Fitting a minibinder to a STAS-like domain

The site on this target, a STAS-like domain-containing protein from Pseudomonadota, is built mostly of loops that mix aromatic rings and a methionine with charged groups and exposed backbone. A binder has to cover the greasy patches without stranding the polar groups beside them. Nothing here is tested at the bench: all structures and effects on binding are model predictions.

Target sequence: MNVGSISVTKQFSEYPAGRYRQDGKFSGEVFRDDLLAPSLKRHDVVEIDLDGAMGYGSSFLEEAFGGLVRKHHMDPKSLRKQLRFKSNDEPSLVDEIWVYIDDARA

Starting binder, 65 residues: MAEALAKLTEEAKEFLRKIGKAHQAGRRYKPSKEERARGKQLFREILEKLDDVGIEQLAEAVLAE

Predicted structure:
Amino acid sequence: MNVGSISVTKQFSEYPAGRYRQDGKFSGEVFRDDLLAPSLKRHDVVEIDLDGAMGYGSSFLEEAFGGLVRKHHMDPKSLRKQLRFKSNDEPSLVDEIWVYIDDARA
Amino acid sequence: MAEALAKLTEEAKEFLRKIGKAHQAGRRYKPSKEERARGKQLFREILEKLDDVGIEQLAEAVLAE
Repeated sequence: MNVGSISVTKQFSEYPAGRYRQDGKFSGEVFRDDLLAPSLKRHDVVEIDLDGAMGYGSSFLEEAFGGLVRKHHMDPKSLRKQLRFKSNDEPSLVDEIWVYIDDARA
Repeated sequence: MAEALAKLTEEAKEFLRKIGKAHQAGRRYKPSKEERARGKQLFREILEKLDDVGIEQLAEAVLAE
């Protein structure tokens, strides 16, 4: 089993915000396309550490994770097998992310 | 952008100035433990008012005022 790791604070930003690339370097589209999707294509499991950041906005999360389904055509059932989250600071983020992934299929 | 900045408190703008100045110097903003707790509150205020704007753009705009 091949496992990848992404720490948002260490590899991306402590203050991720914005939806699209034109919103800034630390937007959801940038995170999705530059870190998240490539890791999902290279690894069987990707562990995502969300702790330590200042916070996460809905536009960032929806574009980063819902965009896996909308833009990269990934399957939510496959993503549930691939994605693992660490979110001790705010455990509800994980539920919110899955809502965005599931709703993107609809 | 001027309309976006008008929605922010001066404390939120000062938070953004610290980020912008660190960015201009090629550094990450590194708050103390106490500054981090307050920063999370200010970051929430910013996101509640301006969810679709990146922090870099806001920080640059505040520095340009």

Each round mutates the parent sequence, meaning the best design so far. Residues belong to the binder unless assigned to the target.

Round 1 makes K40->D + E56->V. K40, in helix 3, lies against target M54 and forms a salt bridge with target D89; E56, in helix 4, rests on target F26. What the pair does to predicted binding is weaken it sharply. No reliable bound structure emerges. An aspartate facing target D89 could turn attraction into repulsion, but either mutation may be responsible.

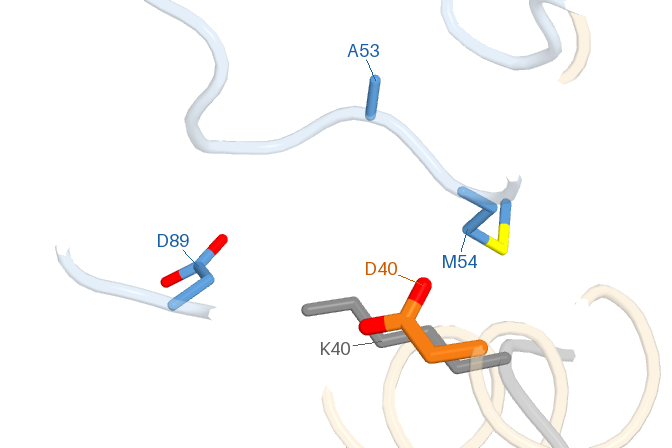
K40->D beside target A53, M54 and D89, with the old side chain in gray, the new one in orange and target residues in blue. Each close-up shows one of several predicted models, with close polar atoms joined by dashes; the text goes by what most predictions agree on, which may be fewer bonds.

Round 2 makes D51->P + Q57->H. Loop residue D51 hydrogen-bonds to target S58 and S59, and Q57, in helix 4, to the backbone of target Q22 and D23. The binder with both is predicted to outbind the parent sequence, and becomes the new parent. The new side chains only graze the target, but L47 gains contact with target A17, and R28 takes over R36's salt bridge to target E14. Proline may stiffen the loop favorably, though the two mutations cannot be separated.

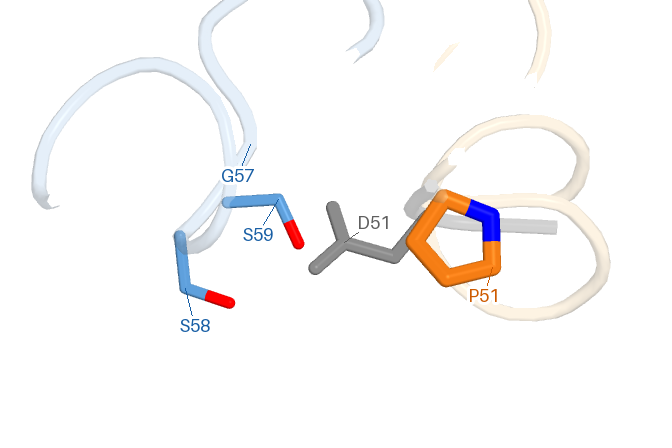
D51->P with target G57, S58 and S59.

Round 3 makes F15->L in helix 2, where the phenylalanine leans on target M54. In this binder, the mutation leaves modelled binding about the same, and is not kept. Leucine makes no lasting target contact, suggesting that this ring adds little.

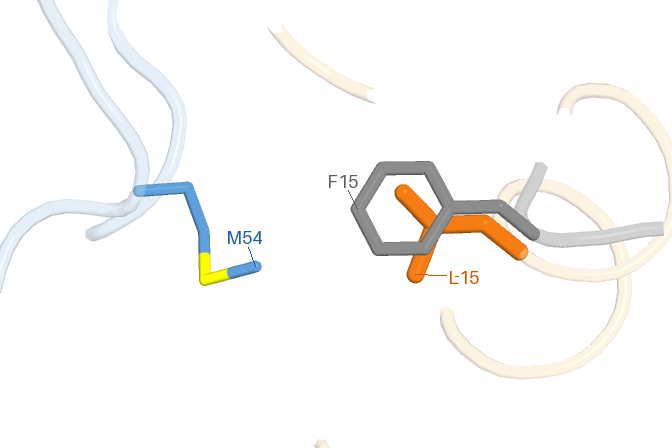
F15->L with target M54.

Round 4 makes D52->M. In the parent, this loop aspartate sits near another negative charge, target D23. What the mutation does to computed binding is strengthen it, so it is carried forward. Methionine lies along target R19 and Y20, while R36 stops packing against target G52. The gain probably combines relief of repulsion with new nonpolar contact.

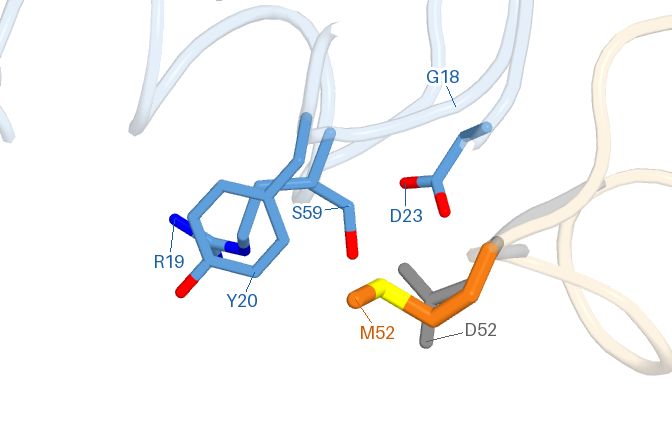
D52->M among target G18, R19, Y20, D23 and S59.

Round 5 makes M52->I, replacing that contact with target R19 and Y20. The binder with isoleucine is predicted to fall far short of the parent sequence, which stays. I52 only brushes target G18, R19 and D23, and L47 loses target Y56. Being uncharged and greasy is evidently not enough: the shorter, branched side chain seems to lack methionine's reach and flexibility.

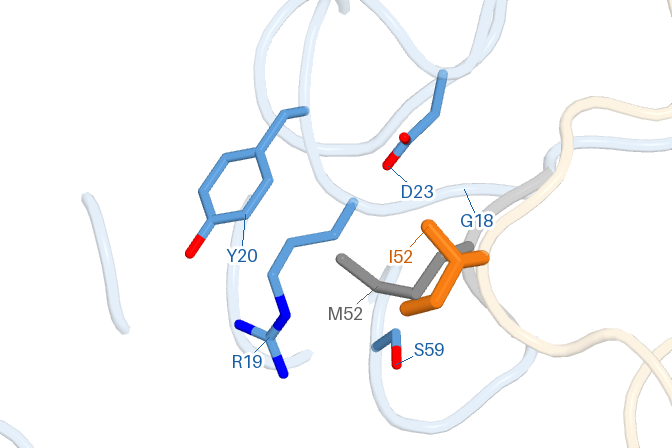
M52->I among target G18, R19, Y20, D23 and S59.

Round 6 makes R28->K + F43->L. Loop residue R28 pairs with target E14, and F43, in helix 3, nestles against target Y15, M54 and G55. In this binder, the pair greatly reduces predicted binding and is dropped. The model finds no convincing placement. Lysine keeps the charge and leucine the hydrophobicity, so shape may matter at one or both positions.

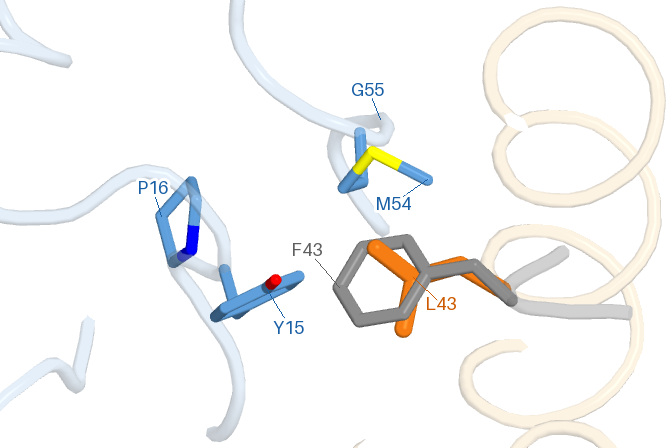
F43->L with target Y15, P16, M54 and G55.

Round 7 makes L50->A, at a loop position with no persistent target contact. What this does to modelled binding is weaken it severely, and leucine stays. Alanine makes no lasting contact either, so the contacts offer no explanation. L50 may brace the binder's own loop.

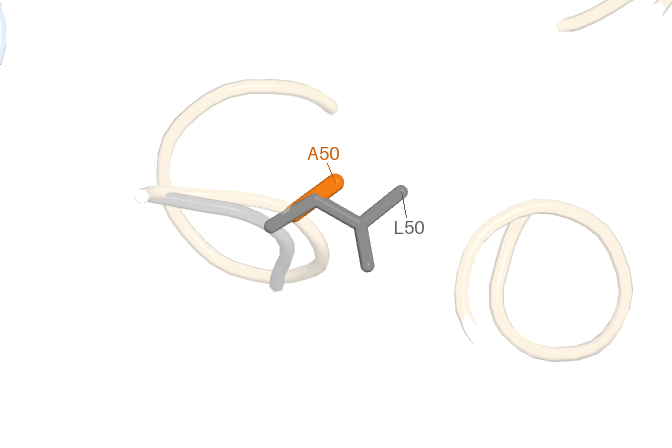
L50->A, with no target residue near enough to draw.

Round 8 makes I19->A in helix 2, where isoleucine presses on target Y15. The binder with alanine is expected to underperform the parent sequence by a wide margin, and is set aside. A19 still touches target Y15 and F15 joins it, but I55 loses target A17. The missing bulk probably loosens packing around the tyrosine.

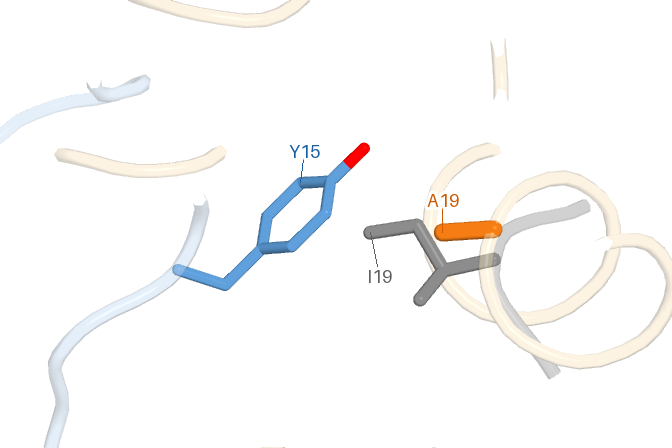
I19->A with target Y15.

Round 9 makes P51->T + V53->A. Both loop residues only skim the target, P51 at G18, R19 and S59, and V53 at A17, G18 and D23. In this binder, the pair cuts computed binding steeply and is discarded. The complex cannot be modelled with confidence. Such light contacts hardly account for that; either mutation might disturb the loop's shape.

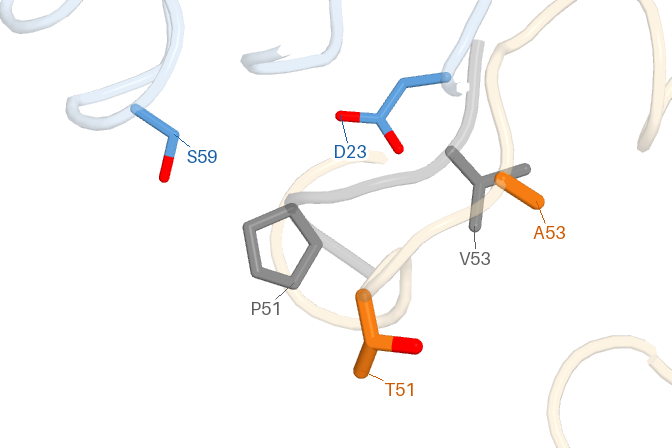
P51->T + V53->A with target D23 and S59.

Round 10 makes F43->S, replacing the ring that meets target Y15, M54 and G55. What serine does to predicted binding is weaken it drastically, and the parent stands. No dependable binding arrangement is found. A small polar side chain likely leaves a hollow in this hydrophobic patch.

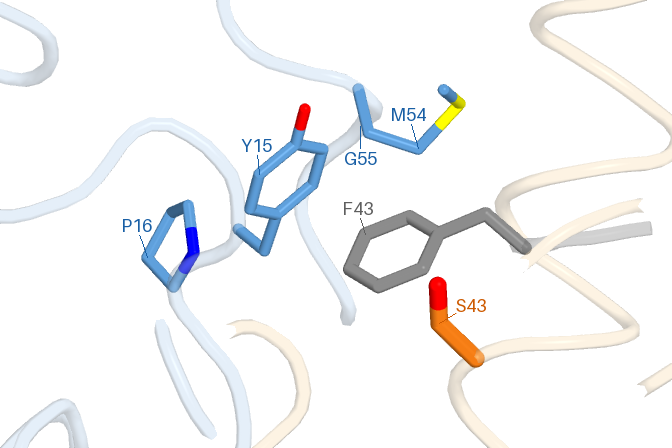
F43->S with target Y15, P16, M54 and G55.

Round 11 makes F43->Y, adding a hydroxyl to the same ring. The binder with tyrosine is predicted to underperform the parent sequence, so phenylalanine remains. Y43 keeps the packing and hydrogen-bonds to the backbone of target Y15 and P16. R44 gains a salt bridge to target E90, but I55 loses target A17. The new bonds may not repay the cost of burying the hydroxyl and shifting its neighbors.

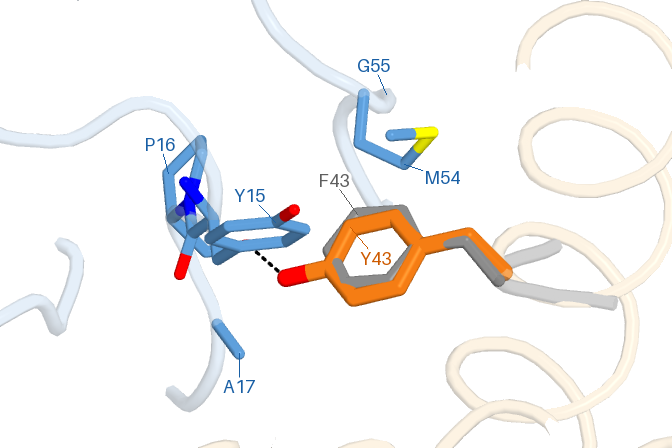
F43->Y with target Y15, P16, A17, M54 and G55.

Round 12 makes Y29->V + H57->Q. Loop residue Y29 lightly touches target E14 and Y15, as H57 does target D23 and G24. In this binder, the pair reduces modelled binding and is not adopted. V29 just reaches target Y15, Q57 regains its hydrogen bond to the backbone of target Q22, and F15 loses target M54. Neither mutation can be singled out as the cause.

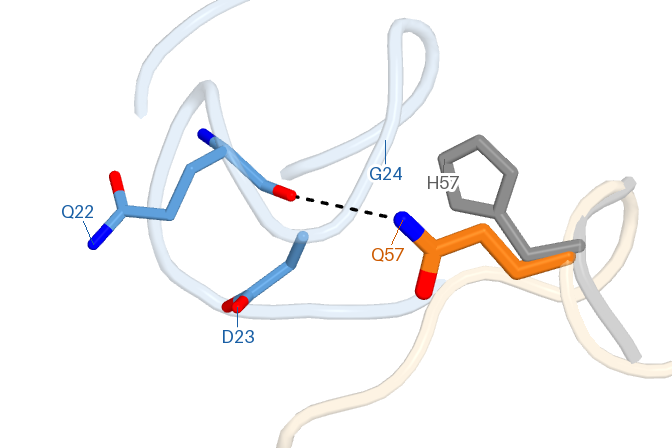
H57->Q with target Q22, D23 and G24.

Round 13 makes P31->W, at a loop proline that has no regular contact with the target. What tryptophan does to computed binding is strengthen it, and it enters the parent sequence. W31 covers target Y15 and M54 and hydrogen-bonds to that tyrosine. R28 gains a hydrogen bond to target T9 and hands the target E14 salt bridge back to R36. The indole seems to suit this spot by offering both a broad face and a polar NH.

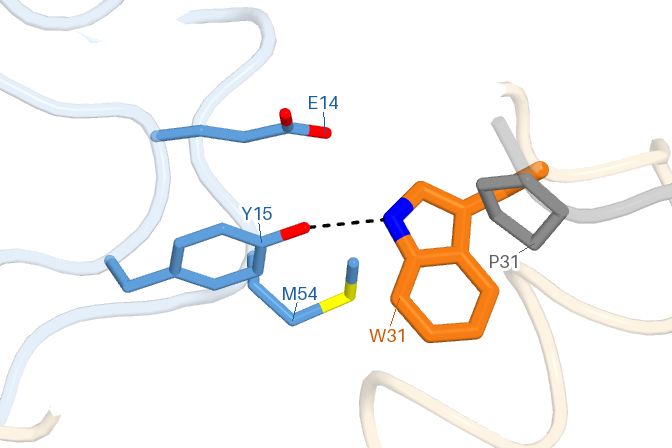
P31->W with target E14, Y15 and M54.

Round 14 makes W31->F + F43->L, changing two rings that both lie on target Y15 and M54. The binder with this pair is predicted to trail the parent sequence badly, and is dropped. No trustworthy complex results. Both side chains shrink and the indole NH disappears. F43->L also appears in round 6, which makes it a suspect, but it is never tried alone.

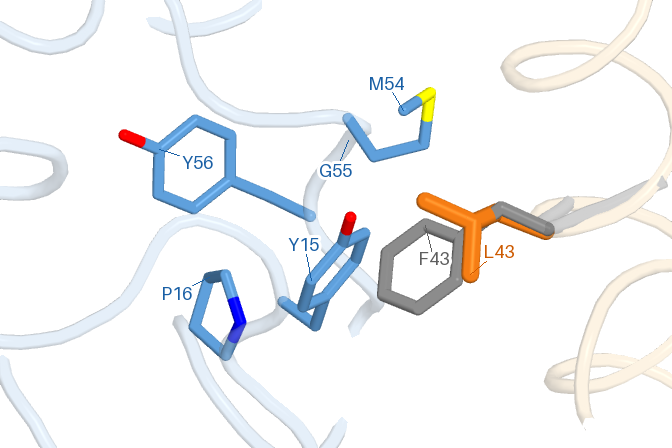
F43->L with target Y15, P16, M54, G55 and Y56, the variant overlaid on the parent's pose.

Round 15 makes E56->M. The glutamate now rests on target G24 and F26 and hydrogen-bonds to the backbone of target K25. In this binder, methionine strongly reduces expected binding and is not kept. M56 retains only target F26, and L47 loses target Y56, although H57 gains a hydrogen bond to the backbone of target D23. The carboxylate probably supplies an anchor that a nonpolar side chain cannot.

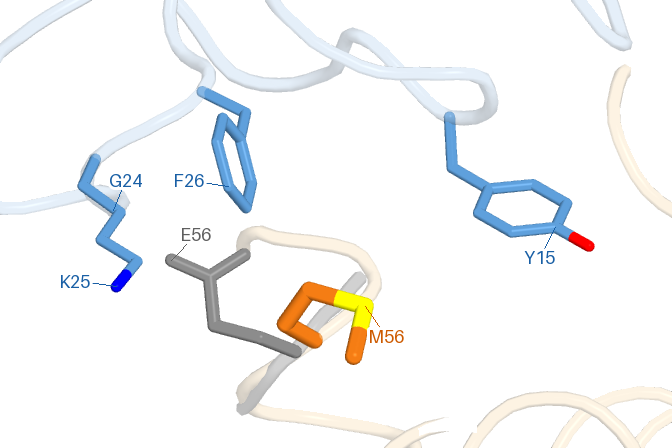
E56->M with target Y15, G24, K25 and F26.

Round 16 makes F43->Y again at the patch formed by target Y15, M54 and G55, now with W31 present. What it does to predicted binding is leave it about as is, so the parent is unchanged. Y43 again adds hydrogen bonds to the backbone of target Y15 and P16, while W31 stops packing on target Y15. Gain and loss may cancel here; in neither background does the hydroxyl bring a net benefit.

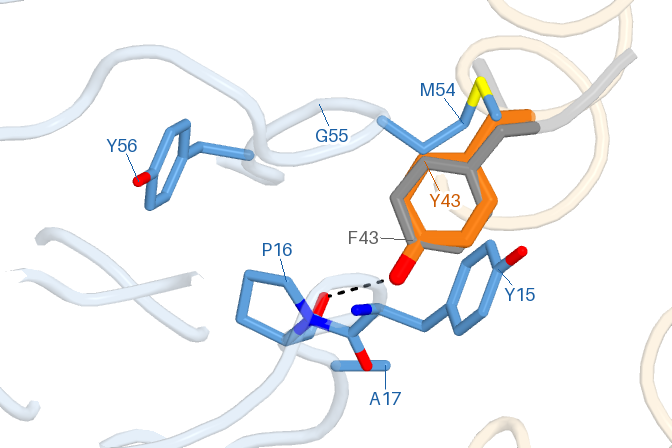
F43->Y with target Y15, P16, A17, M54, G55 and Y56.

The best design is the one from round 13, carrying P31->W + D51->P + D52->M + Q57->H. It is predicted to bind far better than the starting binder, with a confidently modelled interface.

Final binder: MAEALAKLTEEAKEFLRKIGKAHQAGRRYKWSKEERARGKQLFREILEKLPMVGIEHLAEAVLAE

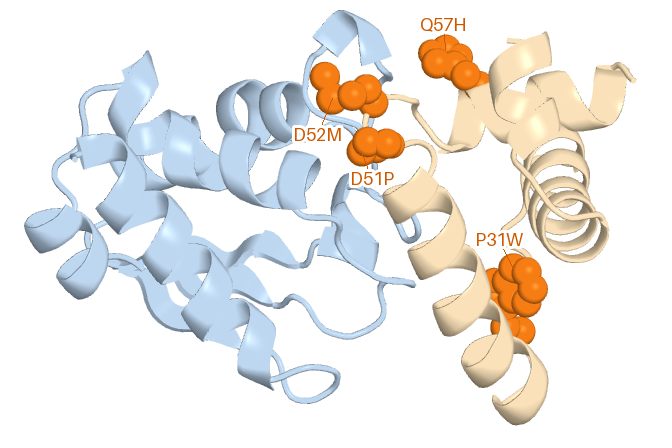
The whole final complex, with the target in pale blue, the binder in pale orange and side chains that differ from the start as orange spheres.

The predictions favor a binder that surrounds target Y15 and M54 with bulky hydrophobic side chains: phenylalanine at 43, tryptophan at 31 and isoleucine at 19, with L47 and I55 extending the contact to target A17. F15 is more forgiving and tolerates leucine. Position 52 favors long, flexible methionine against target R19 and Y20, and position 56 a glutamate that reaches the backbone of target K25. Around this core, R28 bonds to target T9, R36 pairs with target E14, and the backbone of G54 meets that of target D23, though their separate contributions are untested.

The predictions argue against small side chains at 19 or 43, an acid or a shorter branched residue at 52, and trading the carboxylate at 56 for a nonpolar group. They also favor leaving L50 and its loop intact, since residues that hardly meet the target can still matter. An extra hydrogen bond, as with tyrosine at 43, does not by itself make a better design.